User: The target is ribosome-binding factor A from Syntrophobacterales: MGGQRTERVADLIQKEVAYIIQRKVRDPRLVGITITAVRMSRDLKRATVFYCDTLGRHERSDIDAAFAKARTFIRRELAERVYLRYLPDLSFVYDDSFDYGEKIDLLLRKIHGNG

The starting antibody Fv is: VH: QVQLVQSGAEVKKPGASVKVSCKASGYTITRSGISWVRQAPGQGLEWMGVIYRGGYIEYAQKLQGRVTMTTDTSTSTAYMELRSLRSDDTAVYYCARLIHNGMDVWGQGTTVTVSS VL: DIQMTQSPSSLSASVGDRVTITCRASEDVFGQLSWYQQKPGKAPKLLIYATDKLHTGVPSRFSGSGSGTDFTLTISSLQPEDFATYYCQQSFDLPTFGQGTKLEIK

Here is the predicted structure of the unmutated complex.
């Protein structure tokens, strides 16, 4: 049942961090960011927050800098919203699977266009 | 009516500790964080720290190592303990309910005097 | 830590005056700024949160504005009960208060 608890906490953090980014963070570099997944460490002390950029208006390095700047604020807002004994450290990582999905879709279009 | 009622005034000697209580009524203390703020005589407000609803704690960097914040959910009471008191710890100590957008309900304050 | 500097440290004004108090942060606080009023011998009261949002029960003569590092509290028509000290506070990082602005009625 340890795996179910980490999944429940990950789901909670994904929901709440998405809300905080959408409603509370006012950094324009984070407009259009979608939280795609959260992965928890087994001890629940670290959370990796995966994101994608649906608007494409900023370079990834600028978005990463915006997350680094806002990390403390997001973590504190999370602490107000969740009932967790240990608040996890947050890392924000670009979701490469979004880019991979586009590459696969493009490849599939080429295959279907020949068939 | 939401209220925070604090313990009474305290007089302490340097090196002692003080523990101030903050009892909540009109709401459940586990639904929000409790911040602590102090004010030395004739001076401005100084944020001391916060205990969030889940028990996560942040302390002001200046006070790290000397302060402990706790809650007792059975009595709906928050506590702030300051150790190794110095004369410059003389202040009024406030607790306040932390809502996402600020400290909206404040206790009446507790005067702590540290004198030799 | 993000330092908050208020201006002026004190001012005198007459009933009916428009009063402006400013607050400067040492770095961008992304609009996470609140204003508090404190009367002598009393606990502070929340006036404004998130730069410009009026807390419930606060008179509409109080307003807030600003962005980045520069923020302003305005009292549009000063009343006798507005004699107080005003504090800004940022909550983007570990919270810090400005040093306060004492408003005296002439």
């Amino acid at each position: 049942m340890g795996g179910q608890r980490t999944e429940r906490v990950a789901d909670l953090i994904q929901k709440e961090v998405a809300y905080i980014i959408q409603r509370k963070v006012r950094d324009p570099r984070l407009v259009g960011i979608t939280i795609t997944a959260v992965r928890m460490s087994r001890d629940l002390k670290r959370a990796t927050v995966f994101y994608c950029d649906t608007l494409g208006r900023h370079e990834r390095s600028d978005i990463d800098a915006a997350f680094a700047k806002a990390r403390t604020f997001i973590r504190r807002e999370l602490a107000e919203r969740v009932y967790l004994r240990y608040l996890p450290d947050l890392s924000f990582v670009y979701d490469d699977s979004f880019d991979y999905g586009e590459k696969i879709d493009l490849l599939l279009r080429k295959i279907h266009g020949n068939g | 009516q939401v209220q925070l009622v604090q313990s009474g005034a305290e007089v302490k000697k340097p090196g002692a500790s003080v523990k101030v209580s903050c009892k909540a009524s009109g709401y459940t203390i586990t639904r929000s964080g409790i911040s602590w703020v102090r004010q030395a005589p004739g001076q401005g407000l100084e944020w001391m720290g916060v205990i969030y609803r889940g028990g996560y704690i942040e302390y002001a960097q200046k006070l790290q190592g000397r302060v402990t914040m706790t809650t007792d959910t059975s009595t709906s009471t928050a506590y702030m303990e300051l150790r190794s008191l110095r004369s410059d710890d003389t202040a009024v100590y406030y607790c306040a309910r932390l809502i996402h957008n600020g400290m909206d309900v404040w206790g009446q304050g507790t005067t702590v005097t540290v004198s030799s | 830590d993000i330092q908050m500097t208020q201006s002026p440290s004190s001012l005198s004004a007459s009933v009916g005056d428009r009063v402006t108090i400013t607050c400067r942060a040492s770095e961008d606080v992304f609009g996470q700024l609140s204003w508090y009023q404190q009367k002598p011998g009393k606990a502070p009261k929340l006036l404004i949160y998130a730069t410009d949002k009026l807390h419930t029960g606060v008179p509409s003569r109080f307003s807030g504005s600003g962005s980045g590092t520069d923020f302003t509290l305005t009292i549009s028509s000063l009343q006798p009960e507005d004699f107080a000290t005003y504090y800004c506070q940022q909550s983007f990082d570990l919270p810090t208060f400005g040093q306060g602005t004492k408003l005296e009625i002439k």

Where do they meet?

Expert: The site covers the target's helical stretch from K69 to E80, the following loop through L87, and a patch from K24 to R29. Binder residues always carry VH or VL here, and bare residue names belong to the target. Numbering is sequential along each chain, with no antibody scheme. All structures are predicted, and the outcomes come from scoring their interfaces, not from measurement.

User: What does VH Y52→L/VH G55→T/VL P95→K do?

Expert: It comes out far behind the starting design in the prediction. Originally, VH Y52 hydrogen-bonds to R76 and rests against A79 and E80, VL P95 also meets R76, and VH G55 grazes R85. The variant has no reliable pose, though losing the ring and putting a lysine near R76 could both be costly.

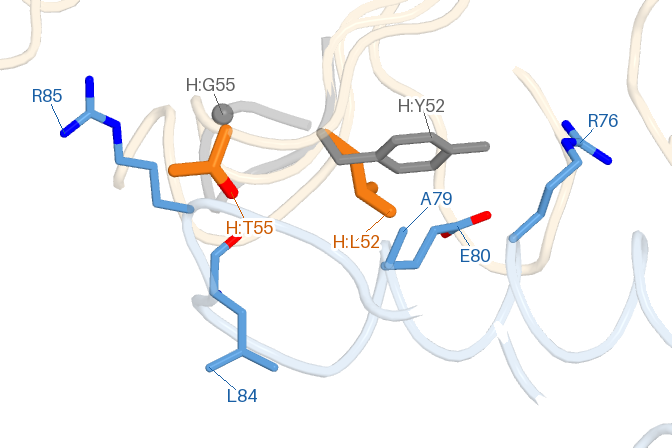
VH Y52→L/VH G55→T is overlaid on the earlier pose near R76, A79, E80, L84 and R85, with old side chains gray, new ones orange and target residues blue. Dashes in these pictures mark polar contacts in a single prediction; the text goes by what most predictions agree on, which may be fewer bonds.

User: And VH L98→S/VL F30→I?

Expert: This is expected to hurt badly. VH L98 lies against E80, and VL F30 covers R26, D27 and K69. Smaller side chains may leave those surfaces uncovered, but the new contacts are uncertain.

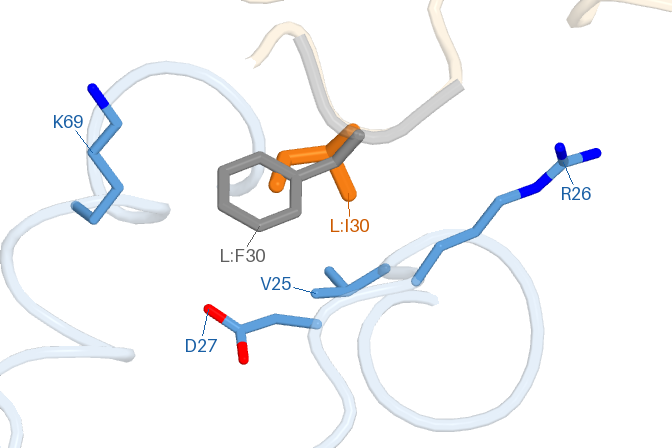
VL F30→I is superimposed on the earlier pose beside V25, R26, D27 and K69.

User: How about VH Y52→R/VL F30→Y?

Expert: It is far inferior by the score, with no dependable placement. VL 30 keeps a ring, whereas VH 52 trades its ring for a positive charge where it met R76. Repulsion is plausible, though the substitutions are not separated.

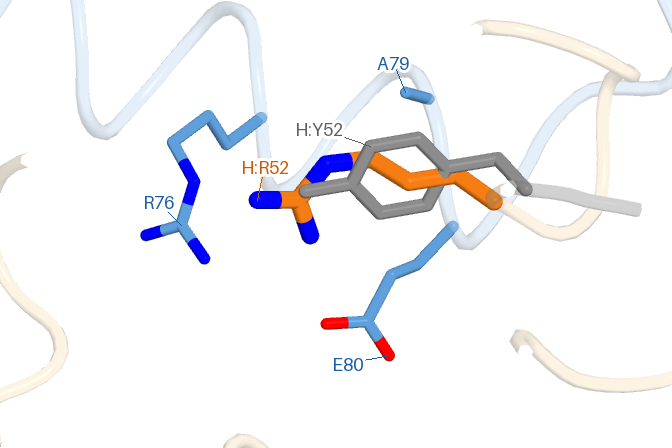
VH Y52→R is laid onto the earlier pose by R76, A79 and E80.

User: What happens with VH Y56→E/VL F92→W?

Expert: The pair is predicted to destabilize the complex. It removes the tyrosine that hydrogen-bonds to R75 and touches L87, and enlarges the ring seated against K69, A70 and F73. The model is too uncertain to show what replaces these contacts.

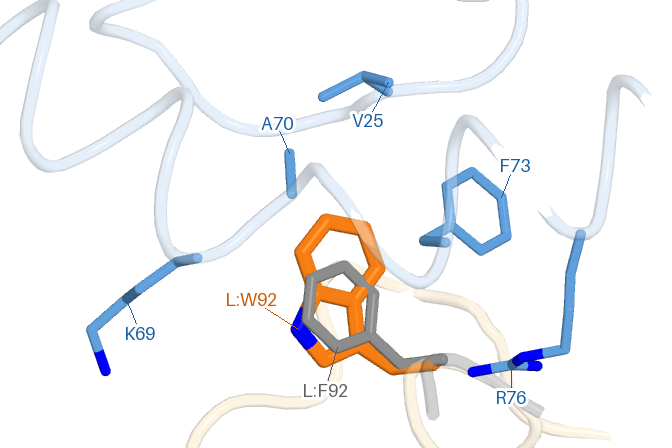
VL F92→W is shown with V25, K69, A70, F73 and R76.

User: And VH G54→N/VL F92→W?

Expert: This design comes out far behind in the prediction, without a clear pose. VH G54 skims the loop from V82 to R85, where a side chain may not fit. Tryptophan may also crowd the K69, A70 and F73 patch, but it never appears alone.

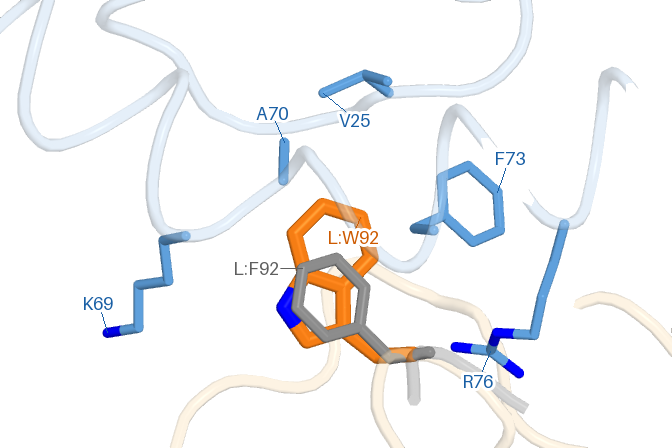
VL F92→W appears among V25, K69, A70, F73 and R76.

User: What about VH Y56→N/VH L98→Y/VL F92→M?

Expert: It is expected to hurt greatly, so the starting design remains the current lead. The rings facing L87 and F73 both disappear, while the residue against E80 grows. With no trustworthy pose, the cost cannot be apportioned.

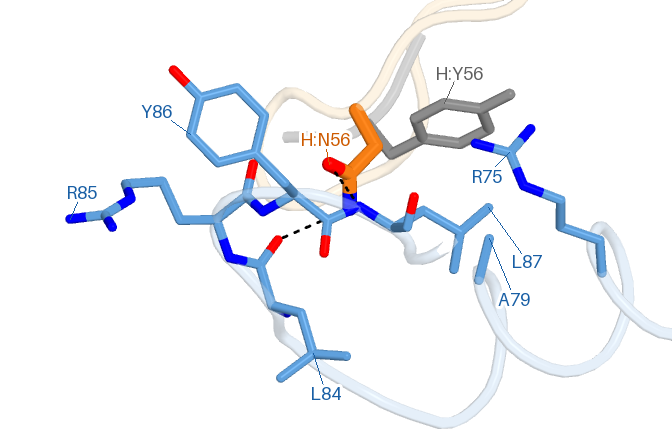
VH Y56→N is drawn with R75, A79 and L84 through L87.

User: How does VH L98→F/VL F92→Y fare?

Expert: It is superior by the score and becomes the current lead. VH F98 leans on R76, where leucine met E80, and aromatic rings generally pair well with arginine. VL Y92 keeps the contacts with K69, A70 and F73.

Elsewhere, VH Y56 now meets R76, VH N101 meets F73, and VL D93 hydrogen-bonds to T72, while the hydrogen bonds from VH Y52 to R76 and VH Y56 to R75 disappear. Better packing along the helix may explain the gain, but neither substitution can be credited alone.

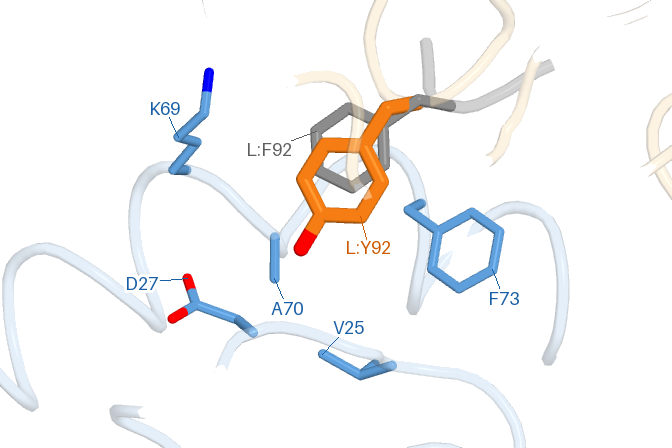
VL F92→Y is shown beside V25, D27, K69, A70 and F73.

User: What does VH N101→D/VL G31→W do?

Expert: It is predicted to destabilize the complex severely. VH N101 touches F73 and hydrogen-bonds to R76 and E77, so an aspartate might be repelled by E77. Tryptophan adds considerable bulk where glycine just brushes R26. Both explanations are tentative, since the pose is unresolved.

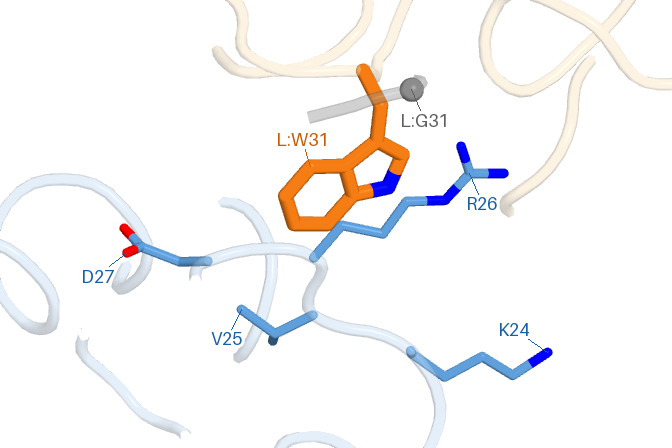
VL G31→W is pictured with K24, V25, R26 and D27.

User: And VH Y52→F/VH G55→R/VL F30→Y?

Expert: This comes out ahead in the prediction, and all three carry forward. VH F52 still covers R76, A79 and E80; the tyrosine had already lost its hydrogen bond, so its hydroxyl was probably dispensable. VH R55 hydrogen-bonds to the backbone of A79 and V82, where glycine had no steady contact. Arginine suits the exposed carbonyls typical of a helix end.

VL Y30 stays against R26, D27, P28 and K69 and adds a hydrogen bond to R29. Its presence here suggests that VH R52 was the liability in their earlier pairing.

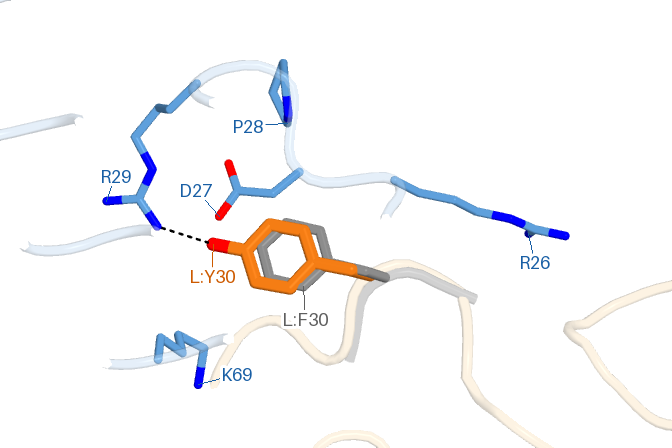
VL F30→Y is displayed with R26, D27, P28, R29 and K69.

User: What about VH F52→H/VL Y92→L?

Expert: It is far inferior to the current lead by the score. VH H52 retains the ring's contacts and even hydrogen-bonds to E80, but VL L92 holds only K69, giving up A70 and F73. VH R55 also loses its bonds to A79 and V82. These losses apparently outweigh the additions.

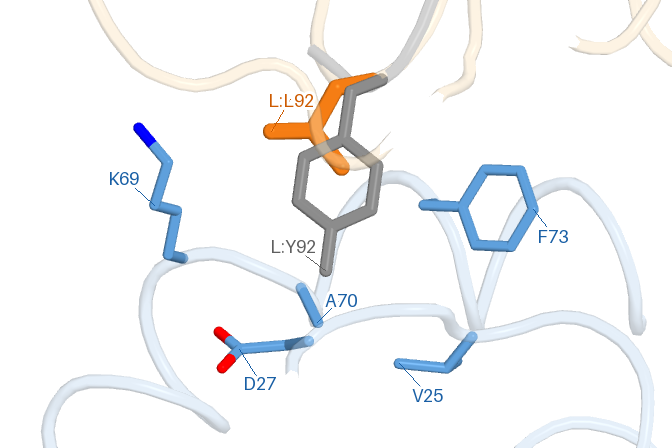
VL Y92→L is seen with V25, D27, K69, A70 and F73.

User: How does VL Q32→W/VL Y92→N compare?

Expert: It falls far behind in the prediction. VL W32 keeps glutamine's F73 contact and reaches K24 and R26, but VL N92 merely grazes K69 and F73. VH N101 leaves F73, and VH R55 loses its backbone partners. Extra bulk nearby seems not to replace the tyrosine.

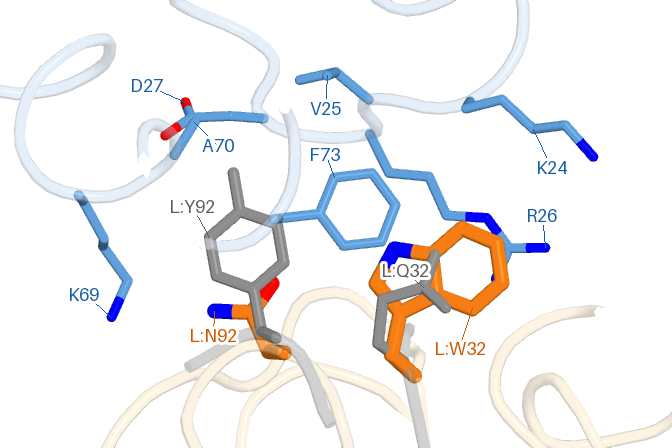
VL Q32→W/VL Y92→N is drawn with K24 through D27, K69, A70 and F73.

User: And VH F52→Q/VH R53→G/VL Y92→F?

Expert: This is expected to hurt substantially, and no reliable pose emerges. VH R53 has no steady contact to lose, and VL 92 keeps its ring, so suspicion falls mainly on removing the ring over R76, A79 and E80.

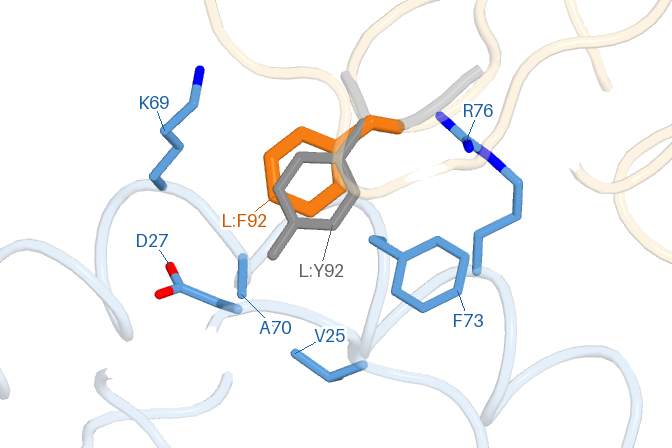
VL Y92→F is overlaid on the earlier pose near K69, A70, F73 and R76.

User: What happens with VH R53→G/VH H100→D?

Expert: The pair is predicted to stabilize the complex, and this design becomes the current lead. Local contacts do not explain why: VH 53 still has no steady partner, and VH D100 keeps the backbone hydrogen bond to E80 while bringing a like charge close. The benefit may be indirect, as VH R55 now lies against Y83 and Y86 and forms a backbone-to-backbone hydrogen bond with L87.

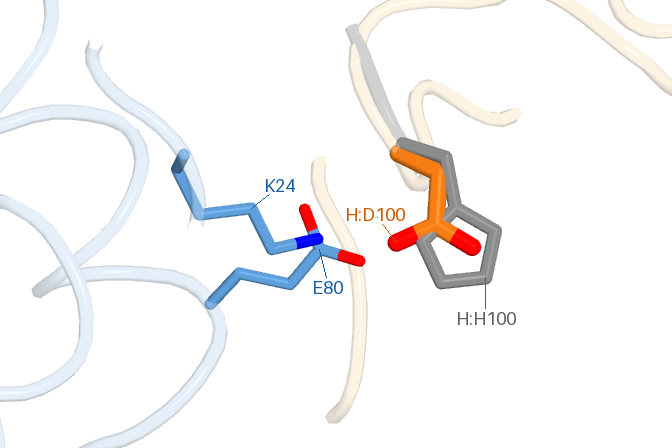
VH H100→D is shown with K24 and E80.

User: How about VH R31→Q/VL Y92→F?

Expert: It is inferior by the score. VH 31 only skims the target before and after, and VL F92 keeps tyrosine's contacts with K69, A70 and F73. VH N101 trades F73 for hydrogen bonds to R76 and E77, and VL Y30 leaves P28. No single cause stands out.

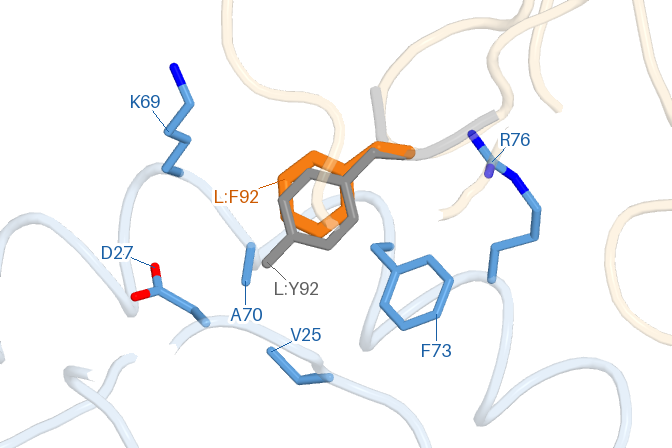
VL Y92→F appears with V25, D27, K69, A70, F73 and R76.

User: And VH F52→D/VH I99→T/VL Y30→F?

Expert: This is predicted to destabilize the complex greatly. VH D52 scarcely reaches A79, abandoning the ring's packing and placing an acid near E80. VL F30 keeps its packing but loses the R29 hydrogen bond. VH 99 only brushes E80 either way, so the other two are likelier causes.

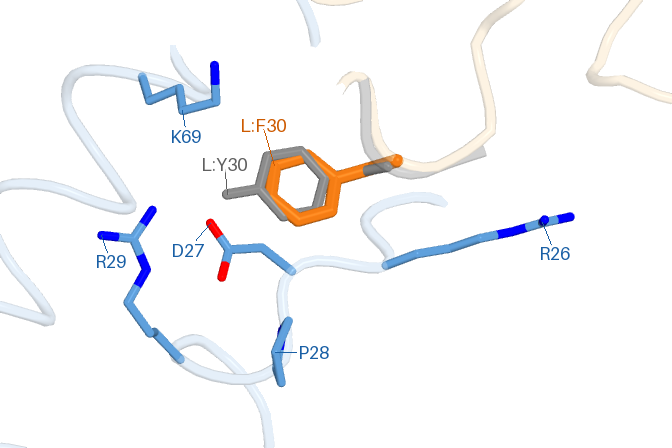
VL Y30→F is pictured beside R26, D27, P28, R29 and K69.

User: What does VH D100→E/VL P95→F do?

Expert: It comes out behind in the prediction. VH E100 loses the backbone hydrogen bond to E80. VL F95 touches R76 as proline did, but VL D93 loses its bond to R76, and the VH E58 salt bridge moves from R76 to R75. The larger ring may disturb the arrangement around that arginine.

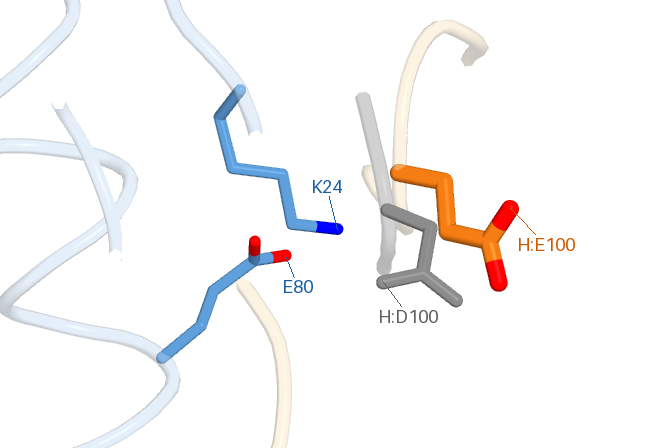
VH D100→E is displayed with K24 and E80.

User: What about VH Y56→H/VL G31→H/VL Y92→D?

Expert: It is far inferior by the score, and its placement is uncertain. It shrinks the ring spanning R75, R76, A79 and L87, adds bulk near R26, and puts a charge where tyrosine covered A70 and F73. Any of these could contribute.

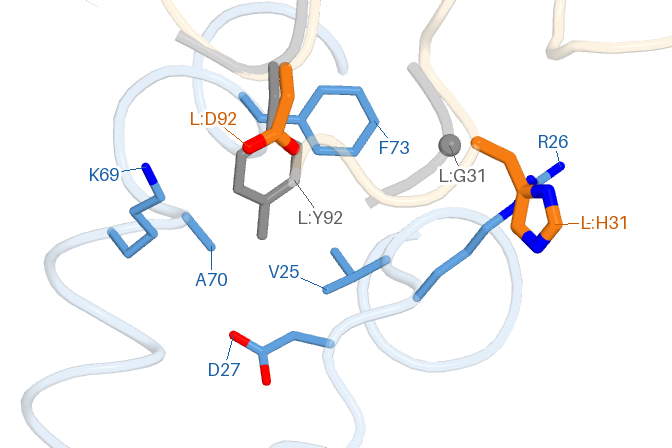
VL G31→H/VL Y92→D is laid onto the earlier pose by V25, R26, D27, K69, A70 and F73.

User: And VH F52→L/VL Y92→Q?

Expert: This is expected to hurt heavily. It removes the ring on R76, A79 and E80 and the ring on K69, A70 and F73. The new contacts cannot be read reliably, but neither replacement offers a comparable flat surface.

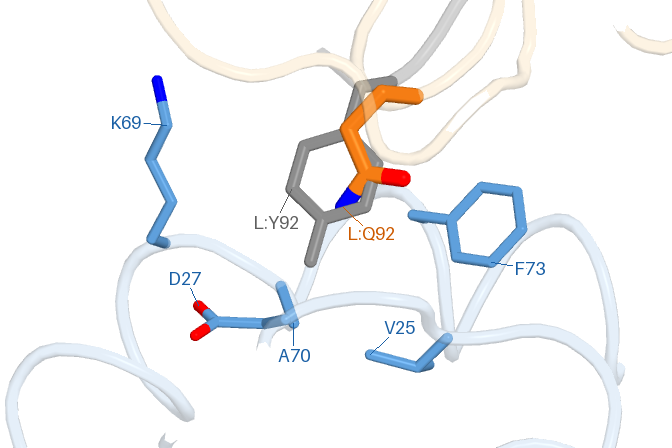
VL Y92→Q is superimposed on the earlier pose with V25, D27, K69, A70 and F73.

User: Which design is best overall?

Expert: The one carrying VH Y52→F/R53→G/G55→R/L98→F/H100→D and VL F30→Y/F92→Y. It comes out far ahead of the start in the prediction, with a confidently modelled interface.

Its sequence is: VH: QVQLVQSGAEVKKPGASVKVSCKASGYTITRSGISWVRQAPGQGLEWMGVIFGGRYIEYAQKLQGRVTMTTDTSTSTAYMELRSLRSDDTAVYYCARFIDNGMDVWGQGTTVTVSS VL: DIQMTQSPSSLSASVGDRVTITCRASEDVYGQLSWYQQKPGKAPKLLIYATDKLHTGVPSRFSGSGSGTDFTLTISSLQPEDFATYYCQQSYDLPTFGQGTKLEIK

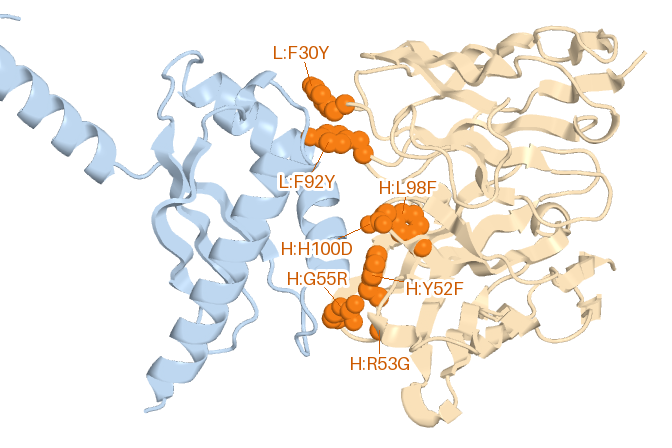
The whole final complex shows the target in pale blue, the binder in pale orange, and side chains that differ from the start as orange spheres.

User: What does this target want from a binder?

Expert: The predictions favor aromatic rings along the helix: tyrosine at VL 92 over K69, A70 and F73, phenylalanine at VH 52 over R76, A79 and E80, and tyrosine at VH 56 reaching from R75 to L87. R76 is the hub, also held by VH F98, VL P95, the VH E58 salt bridge, and the backbones of VL S91 and VL D93.

At the edges, they favor hydrogen bonding combined with packing: tyrosine at VL 30 for R26 through R29, and arginine at VH 55 for the helix end and loop. Glycine at VH 53 and aspartate at VH 100 are favored as a pair, for unclear reasons.

They disfavor designs that lose the six-membered ring at VH 52, VH 56 or VL 92, put tryptophan at VL 92, or add bulk at VH 54, VL 31 or VL 95. Because every design combines substitutions, these preferences are inferences, best supported by the recurring patterns at VH 52 and VL 92.